# Designing a nanobody against a Fulvivirga tRNA methyltransferase

The target is tRNA (guanosine(18)-2'-O)-methyltransferase from Fulvivirga.

Target sequence: MDRTSVRLLNFFAEYVTDHKKVLVEKVLSQRTRHLTLVLEDIYQPQNASAVVRTCEGFGLQDLHVIEGRHHYELNPRVVHGASKWIDIIKYSGRPNNTATCYNHLREKDYTILATSPESNGLSIYDVDVKDKIALVFGTEKYGITDYAKQHADGLVTIPMYGFTESYNISVSAAICTSILAQKLFTSDVKWELSNDEKLKLKLEWYRKVVHRSEILEKEFLKSLDED

Starting nanobody, numbered sequentially along its chain: EVQLQESGGGLVQAGGSLRLSCAASGRTFSIKHMGWFRQAPGKEREFVAEILWSDGSTYYADSVKGRFTISRDNAKNTVYLQMNSLKPEDTAVYYCAAKSWESQPKRYWGQGTQVTVSS

Modelled complex:
């Protein structure tokens, strides 16, 4: 993080209560990019909102959203609370948005695991968390696309013991996240954010909690230029 | 387990070409993807290219697209990276990586080969 950004962070800190500073530090210490979720072609805002809240609550900083053929963009008003604190990466406007997302994930060194009801998939309980993981979820009715399945690194399943063959997507995401987050947080894997990542997020979050932060930032930056 | 051995690195002038090779040995039947990453001094390791073993689909980082070509020889369990129009910015240690699936996904790394592009 550059010197101006560090000075800005220290400036905003003067406007944040000690209680809030302690809370922000605690949440940052529990954030990870080692595990991330991918939603392919989600049509229903309530499902998207539930997954955003699941990500935020488990400390997953990134959520990837792949736009489908008959697009309904993720509505910020539907996810407004939890979306304030996590990064939602949307993939739209390309011939194959799933391919674009997968390329981005590969550039960030993720193992891509697609959820599927197929009996030959690896049980979510047996997934190794040593490498970074991106879990891909599709719609309840159509599942993930054939491209998403074929180009994933592997398939995972939630074991089912009844007549039910699949869960609602938000339930599936919560189950899978709960299992893998527990494994990750109790492991010796270095899942924490780097110090540079924490500082960047702290600055972003302080901007969101400081009243009239846009005005204060402009005035602060002006004062630096005059020095 | 899977072992990876890179070769083909070296010193080359800007605008020149190099071809890297990576041979896999050991439990190679489980390999699903092979590819290349690179790491310049003081920088994080970054993705370069990957090829899927099943259908030959390829992926490239934007910084190398159009200049680098990844290919494979399934019979030899070998992946190649043809690097054309090399720039000083391409200078790095190039690492071969393999992603395998037997009971779960697993990733293996080679030792690395140095590529140096002089201006």
């Amino acid at each position: 993080m550059d010197r101006t950004s560090v000075r800005l962070l220290n400036f905003f800190a003067e406007y944040v209560t000690d209680h809030k500073k302690v809370l922000v530090e605690k949440v940052l210490s529990q954030r990870t990019r080692h595990l991330t979720l991918v939603l392919e072609d989600i049509y229903q805002p309530q499902n998207a909102s539930a997954v955003v809240r699941t990500c935020e609550g488990f400390g997953l900083q990134d959520l990837h959203v792949i736009e489908g053929r008959h697009h309904y963009e993720l509505n910020p008003r539907v996810v407004h609370g939890a979306s304030k604190w996590i990064d939602i990466i949307k993939y739209s406007g390309r011939p194959n948005n799933t391919a674009t997302c997968y390329n981005h994930l590969r550039e960030k060194d993720y193992t891509i695991l697609a959820t599927s009801p197929e009996s030959n998939g690896l049980s979510i309980y047996d997934v190794d968390v040593k490498d970074k993981i991106a879990l891909v979820f599709g719609t309840e009715k159509y599942g993930i696309t054939d491209y998403a399945k074929q180009h994933a690194d592997g398939l995972v399943t939630i074991p089912m013991y009844g007549f039910t063959e699949s869960y609602n997507i938000s339930v599936s995401a919560a189950i899978c996240t709960s299992i893998l987050a527990q494994k990750l947080f109790t492991s010796d894997v270095k899942w924490e954010l780097s110090n540079d990542e924490k500082l960047k997020l702290k600055l972003e979050w302080y901007r969101k909690v400081v009243h009239r932060s846009e005005i204060l930032e402009k005035e602060f930056l002006k004062s630096l230029d005059e020095d | 387990e899977v072992q990876l051995q890179e070769s083909g690195g070296g010193l080359v002038q800007a605008g020149g070409s190099l071809r890297l090779s990576c041979a896999a040995s050991g439990r190679t039947f489980s390999i699903k993807h092979m590819g290349w990453f690179r790491q310049a001094p003081g920088k994080e390791r970054e993705f370069v290219a990957e090829i899927l073993w099943s259908d030959g689909s390829t992926y490239y980082a934007d910084s190398v697209k159009g200049r680098f070509t990844i290919s494979r020889d399934n019979a030899k369990n070998t992946v190649y990276l043809q690097m054309n129009s090399l720039k000083p910015e391409d200078t790095a240690v190039y690492y071969c990586a393999a992603k395998s699936w037997e009971s779960q996904p697993k990733r293996y790394w080679g030792q690395g080969t140095q590529v140096t592009v002089s201006s």

All structures and binding effects described here are computed, not measured.

## Step 1: p.Lys99Tyr

Problem: In which direction does binding move when the starting design, our first parent, receives p.Lys99Tyr in CDR3?

Solution: Downward: predicted binding deteriorates, and the parent stays. A flexible, positive side chain gives way to a neutral aromatic one. Neither nanobody can be placed reliably on the target, so contacts cannot explain the decline.

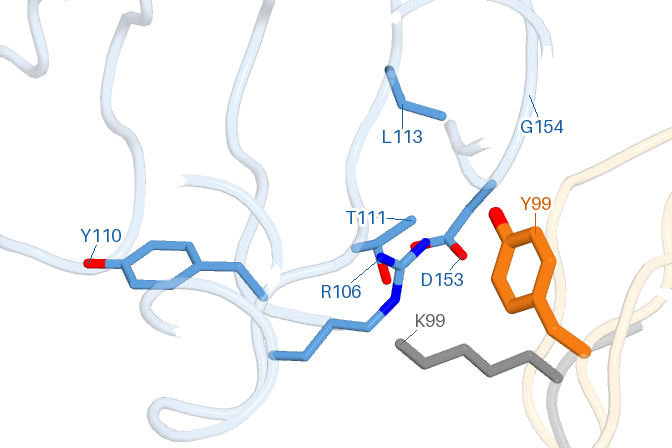
The p.Lys99Tyr substitution, with the old side chain in gray, the new one in orange, and target residues Arg106, Tyr110, Thr111, Leu113, Asp153 and Gly154 in blue. Here and below, any dashes link polar atoms that lie close in one sampled model; only those that persist from model to model count as bonds in the text.

## Step 2: p.Arg107Met

Problem: Is p.Arg107Met, in CDR3, favourable or unfavourable for binding?

Solution: Unfavourable in the prediction, so it is dropped. Methionine keeps a long side chain but gives up the positive charge. That charge may matter, though neither model is certain enough to identify a partner for it.

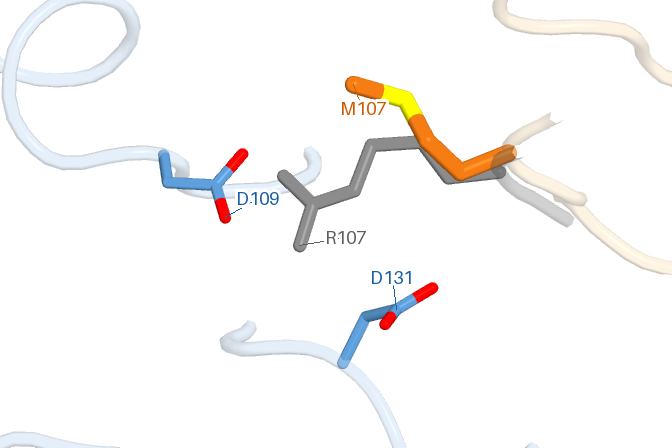
The p.Arg107Met substitution with target residues Asp109 and Asp131.

## Step 3: p.Asp55Gly/p.Ser103Ala

Problem: Does the p.Asp55Gly/p.Ser103Ala variant hold onto the target as well as the parent?

Solution: No, it is predicted to hold on less well, and the parent is kept. CDR2 loses a carboxylate and CDR3 a hydroxyl. The binding arrangement is uncertain before and after, and neither substitution can be singled out.

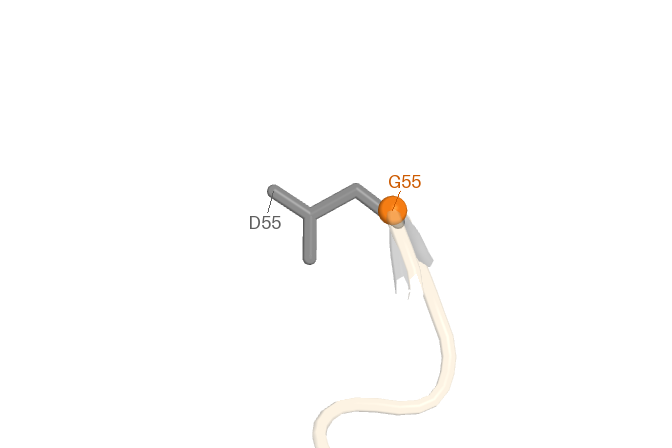
The p.Asp55Gly substitution, with the old binder laid onto the new pose and no target residue near enough to draw.

## Step 4: p.Tyr59His/p.Arg107Lys

Problem: Which way, if any, does binding shift with p.Tyr59His/p.Arg107Lys?

Solution: Upward: predicted binding improves greatly, and this variant becomes the parent.

A well-defined interface now appears. In CDR2, His59 rests against the target's helical residues Asn103 and Glu107 and hydrogen-bonds to Glu107. In CDR3, Lys107 forms salt bridges with Asp109 and Asp131 in the target's loops. Histidine is shorter than tyrosine and may place its donor better for the glutamate, but this step alone cannot divide the credit.

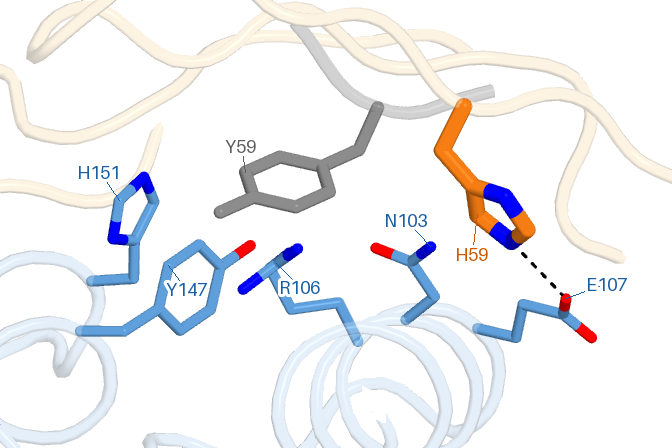
The p.Tyr59His substitution with target residues Asn103, Arg106, Glu107, Tyr147 and His151.

## Step 5: p.His59Asp/p.Lys99His

Problem: Is p.His59Asp/p.Lys99His a favourable or an unfavourable pair?

Solution: Strongly unfavourable for modelled binding, so neither substitution is kept.

In the parent, His59 hydrogen-bonds to target Glu107. Binder Lys99 forms a salt bridge with target Asp153 and hydrogen-bonds to target Thr111 and the Tyr110 backbone. The variant has no dependable placement. Aspartate may repel the glutamate, while a short, mostly neutral histidine probably replaces lysine poorly. Either could be responsible.

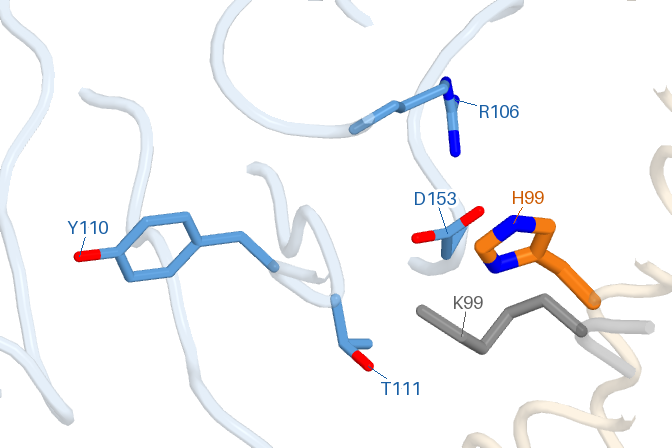
The p.Lys99His substitution with target residues Arg106, Tyr110, Thr111 and Asp153.

## Step 6: p.Lys107Arg

Problem: With p.Lys107Arg, does the nanobody hold on as well as before?

Solution: Yes, and it is predicted to hold on better. This is the new parent.

Binder Lys107 pairs with target Asp109 and Asp131, whereas arginine keeps only the salt bridge to Asp109, so these contacts do not explain the gain. The reversal does settle step 4. The parent now differs from the start only by p.Tyr59His, which therefore accounts for the large improvement.

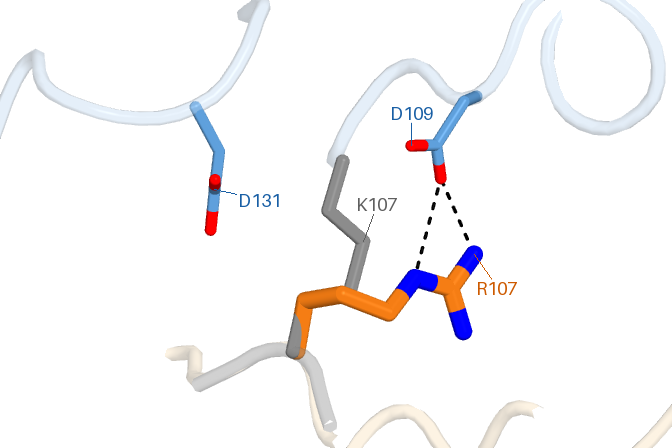
The p.Lys107Arg substitution with target residues Asp109 and Asp131.

## Step 7: p.His33Leu/p.Ser103Ile

Problem: In which direction does p.His33Leu/p.Ser103Ile move binding?

Solution: Steeply downward in the prediction, and the parent stays.

In CDR1, His33 lies against target Arg106 and hydrogen-bonds to target Asp153, while binder Ser103 only grazes target Leu122. With both made hydrophobic, the model no longer settles on an interface. Leucine's inability to hydrogen-bond is a plausible cause, although the bulk of isoleucine may contribute.

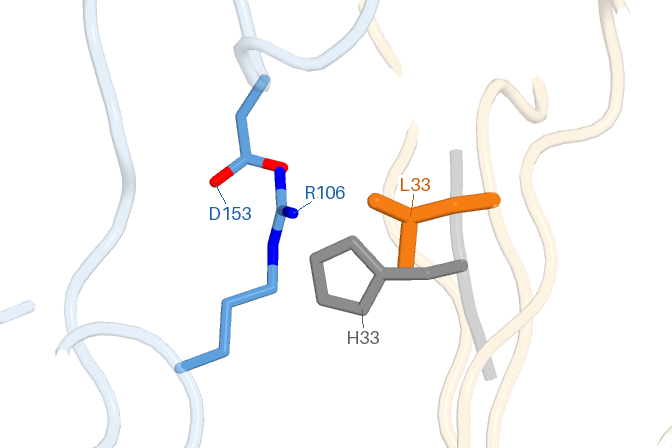
The p.His33Leu substitution with target residues Arg106 and Asp153.

## Step 8: p.Arg107Ile

Problem: Is p.Arg107Ile favourable or unfavourable for binding?

Solution: It is computed to be highly unfavourable and is discarded. The parent's Arg107 forms a salt bridge with target Asp109, which short, branched, uncharged isoleucine cannot do. The variant's position on the target becomes uncertain, suggesting that this charge pair helps anchor CDR3.

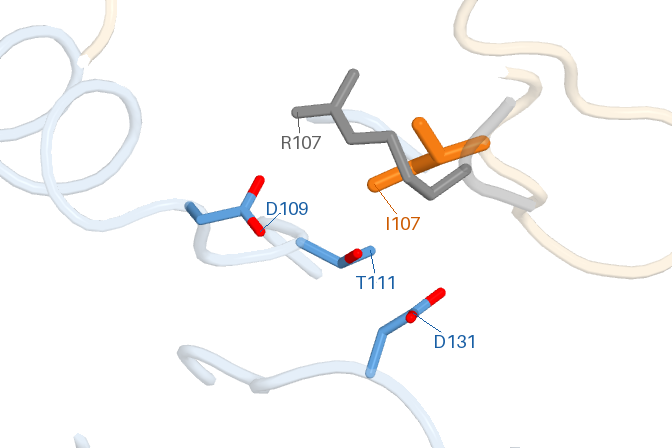
The p.Arg107Ile substitution with target residues Asp109, Thr111 and Asp131.

## Step 9: p.Arg107Leu

Problem: Does the p.Arg107Leu variant keep the parent's hold on the target?

Solution: No, its predicted hold is far weaker, so arginine stays. Leucine also forfeits the salt bridge to target Asp109, and again no reliable complex emerges. Methionine, isoleucine and leucine differ in shape yet all fare worse than arginine, while lysine supports an interface. Positive charge is probably what they lack.

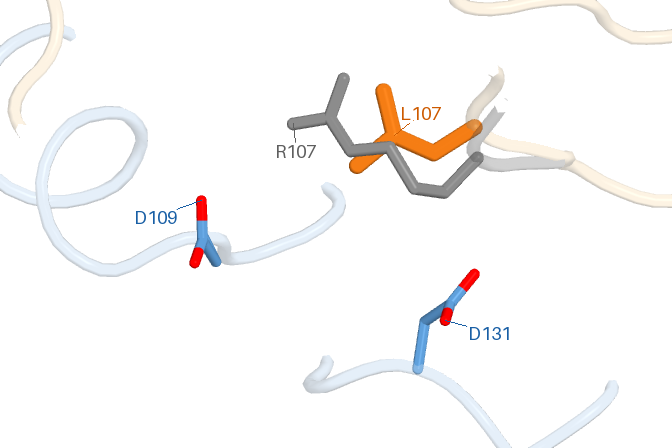
The p.Arg107Leu substitution with target residues Asp109 and Asp131.

## Step 10: p.His33Tyr

Problem: Which way does binding go with p.His33Tyr?

Solution: Downward: modelled binding deteriorates sharply, and the parent is unchanged. Binder His33 contacts target Arg106 and Asp153, but the tyrosine variant cannot be positioned with confidence. Tyrosine can also donate a hydrogen bond, so the difficulty may be geometric, with its longer ring carrying the donor past the aspartate.

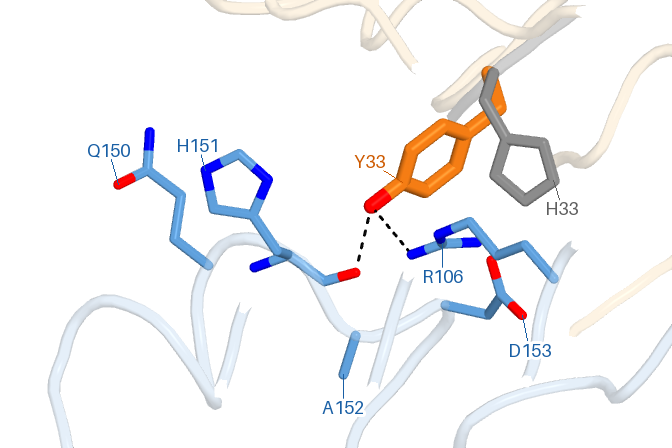
The p.His33Tyr substitution with target residues Arg106, Gln150, His151, Ala152 and Asp153.

## Step 11: p.His33Arg/p.Trp101Tyr

Problem: Is p.His33Arg/p.Trp101Tyr favourable or unfavourable?

Solution: Favourable for predicted binding, and both substitutions pass into the parent.

Binder Arg33 replaces histidine's hydrogen bond to target Asp153 with a salt bridge and adds a hydrogen bond to the target's Tyr110 backbone. It still lies against target Arg106, despite their like charges. In CDR3, Trp101 covers target Leu113, Leu122, Asp153 and Gly154, of which the smaller Tyr101 retains only Gly154.

Elsewhere, binder Lys99 gains a salt bridge to target Asp131, and binder Gln104 comes to rest on target Asp128. The new polar contacts may outweigh the lost packing, but neither substitution is tested alone.

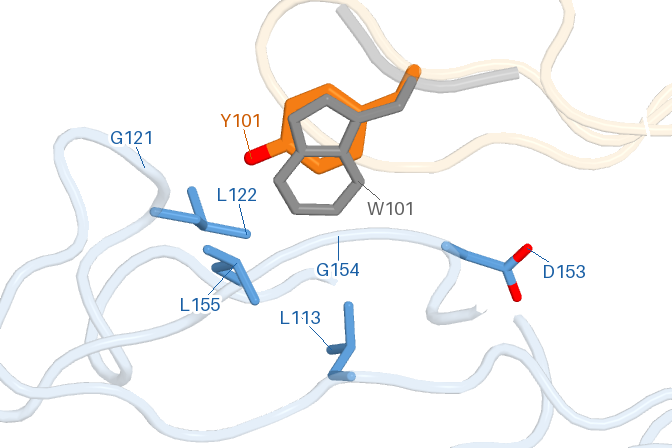
The p.Trp101Tyr substitution with target residues Leu113, Gly121, Leu122, Asp153, Gly154 and Leu155.

## Step 12: p.Arg33Tyr/p.Tyr101Phe

Problem: Does p.Arg33Tyr/p.Tyr101Phe hold onto the target as well as the parent?

Solution: No, it is expected to hold on far less well and is set aside.

Binder Tyr33 hydrogen-bonds to target Arg106 and the His151 backbone, but lacks arginine's links to target Asp153 and Tyr110. Binder Phe101 touches target Leu122 as well as Gly154, and binder Lys99 picks up a salt bridge to Asp153. Meanwhile, the binder's Phe37, Leu52 and Asp55 lose their respective interactions with target Asp109, Arg106 and His151. Step 10 makes Tyr33 the likelier cause, without clearing Phe101.

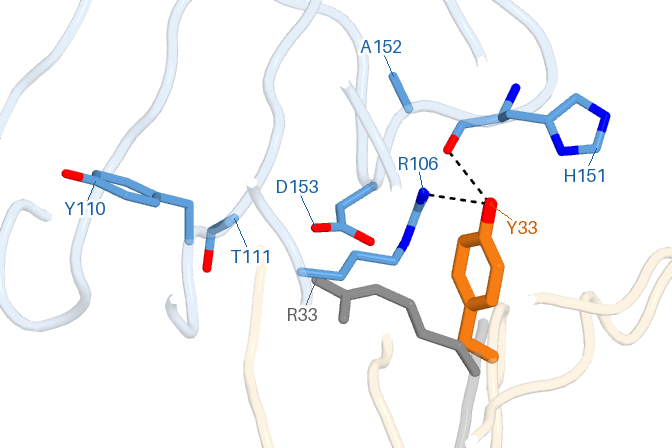
The p.Arg33Tyr substitution with target residues Arg106, Tyr110, Thr111, His151, Ala152 and Asp153.

## Step 13: p.Arg33Ala

Problem: What is the direction of any change in binding with p.Arg33Ala?

Solution: Downward, by a large predicted margin, so Arg33 stays.

Alanine makes no lasting contact, giving up arginine's links to target Arg106, Tyr110 and Asp153. Binder Lys99 takes over Asp153 and the Tyr110 backbone, but nears the positive Arg106 and loses its bonds to target Thr111 and Asp131. Binder Gln104 also leaves target Asp128. Arg33 thus seems to matter both directly and by freeing Lys99 for other partners.

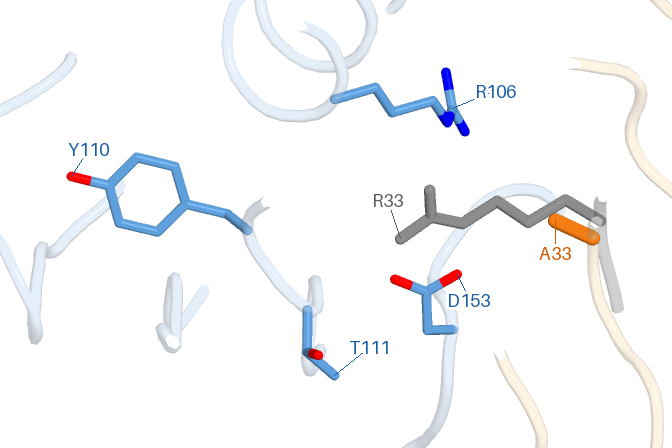
The p.Arg33Ala substitution with target residues Arg106, Tyr110, Thr111 and Asp153.

## Step 14: p.Leu52Ala/p.Tyr101Gln

Problem: Is p.Leu52Ala/p.Tyr101Gln favourable or unfavourable for binding?

Solution: Unfavourable, the prediction says, and the parent is retained.

In CDR2, Leu52 fits against target Arg106 and His151, whereas alanine maintains no contact. Binder Gln101 merely brushes target Asp153 and Gly154, where tyrosine sits against Gly154. The binder also loses packing from Lys32 to target Asp153 and from Glu50 to target Arg106, along with Arg33's hydrogen bond to the target backbone. The larger side chains may brace their polar neighbours, though their separate contributions are unknown.

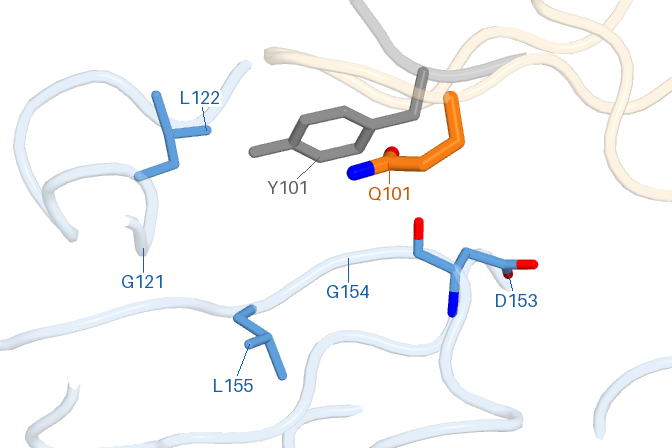
The p.Tyr101Gln substitution with target residues Gly121, Leu122, Asp153, Gly154 and Leu155.

## Step 15: p.Ser57Thr/p.His59Ala

Problem: Does the p.Ser57Thr/p.His59Ala variant hold on as well as before?

Solution: No, its computed hold is much weaker, and it is not carried forward.

Binder Ser57 has no persistent contact, and threonine only skims target Asn103 and Arg106. Binder Ala59 touches target Arg106 and Glu107, but lacks histidine's packing against Asn103 and hydrogen bond to Glu107. A new hydrogen bond from binder Tyr101 to the target's Leu155 backbone does not compensate. Given steps 4 and 6, losing His59 is the probable cause, although it is not isolated here.

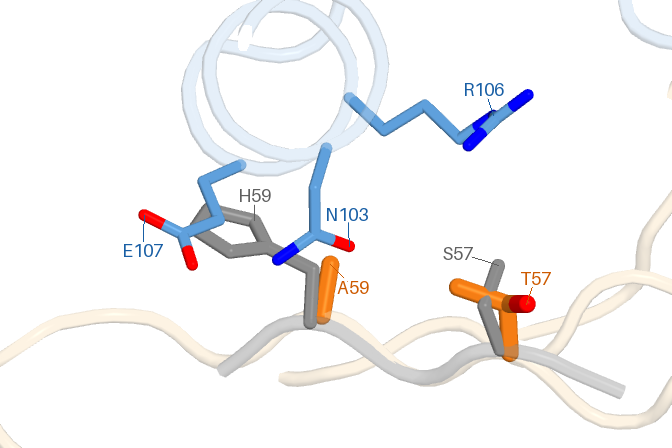
The p.Ser57Thr/p.His59Ala substitutions, with the old binder laid onto the new pose, and target residues Asn103, Arg106 and Glu107.

## The resulting design

The best design overall comes from step 11 and carries p.His33Arg/p.Tyr59His/p.Trp101Tyr. It has a confidently modelled interface and is predicted to bind far better than the start.

Final sequence: EVQLQESGGGLVQAGGSLRLSCAASGRTFSIKRMGWFRQAPGKEREFVAEILWSDGSTHYADSVKGRFTISRDNAKNTVYLQMNSLKPEDTAVYYCAAKSYESQPKRYWGQGTQVTVSS

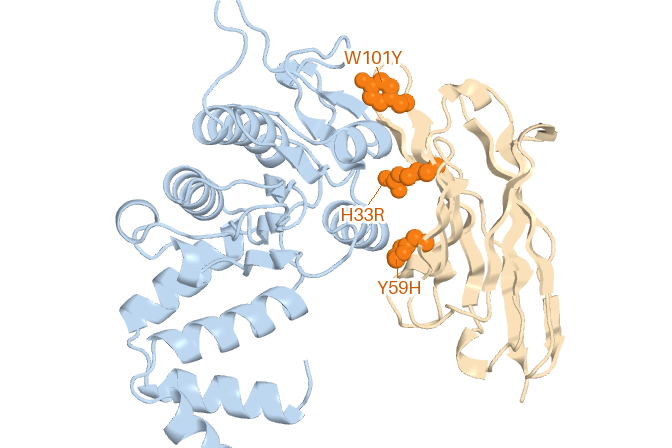
The whole final complex, with the target in pale blue, the binder in pale orange and the side chains that differ from the start as orange spheres.

## What this target wants from a binder

The predictions favour positive charges and well-placed hydrogen-bond donors against this largely acidic site. The clearest gain comes from histidine at binder position 59, facing target Asn103 and Glu107. The models also favour binder Arg107 opposite target Asp109, binder Arg33 reaching target Asp153 and the Tyr110 backbone, and binder Lys99 engaging target Thr111 and Asp131.

Around these, the predictions support keeping binder Leu52 against target Arg106 and His151, and an aromatic residue at binder position 101 over target Gly154, though both are varied only in pairs. Binder Glu50 offsets the charge of target Arg106, and framework residues Phe37 and Phe47 add packing, but none of them is tested by substitution.

The predictions argue against hydrophobic replacements at binder position 107, tyrosine or alanine at 33, and tyrosine at 59 or 99. Paired substitutions also cast doubt on leucine at 33, aspartate or alanine at 59, and histidine at 99. In these models, new contacts elsewhere do not make up for removing a side chain that suits one of the target's carboxylates.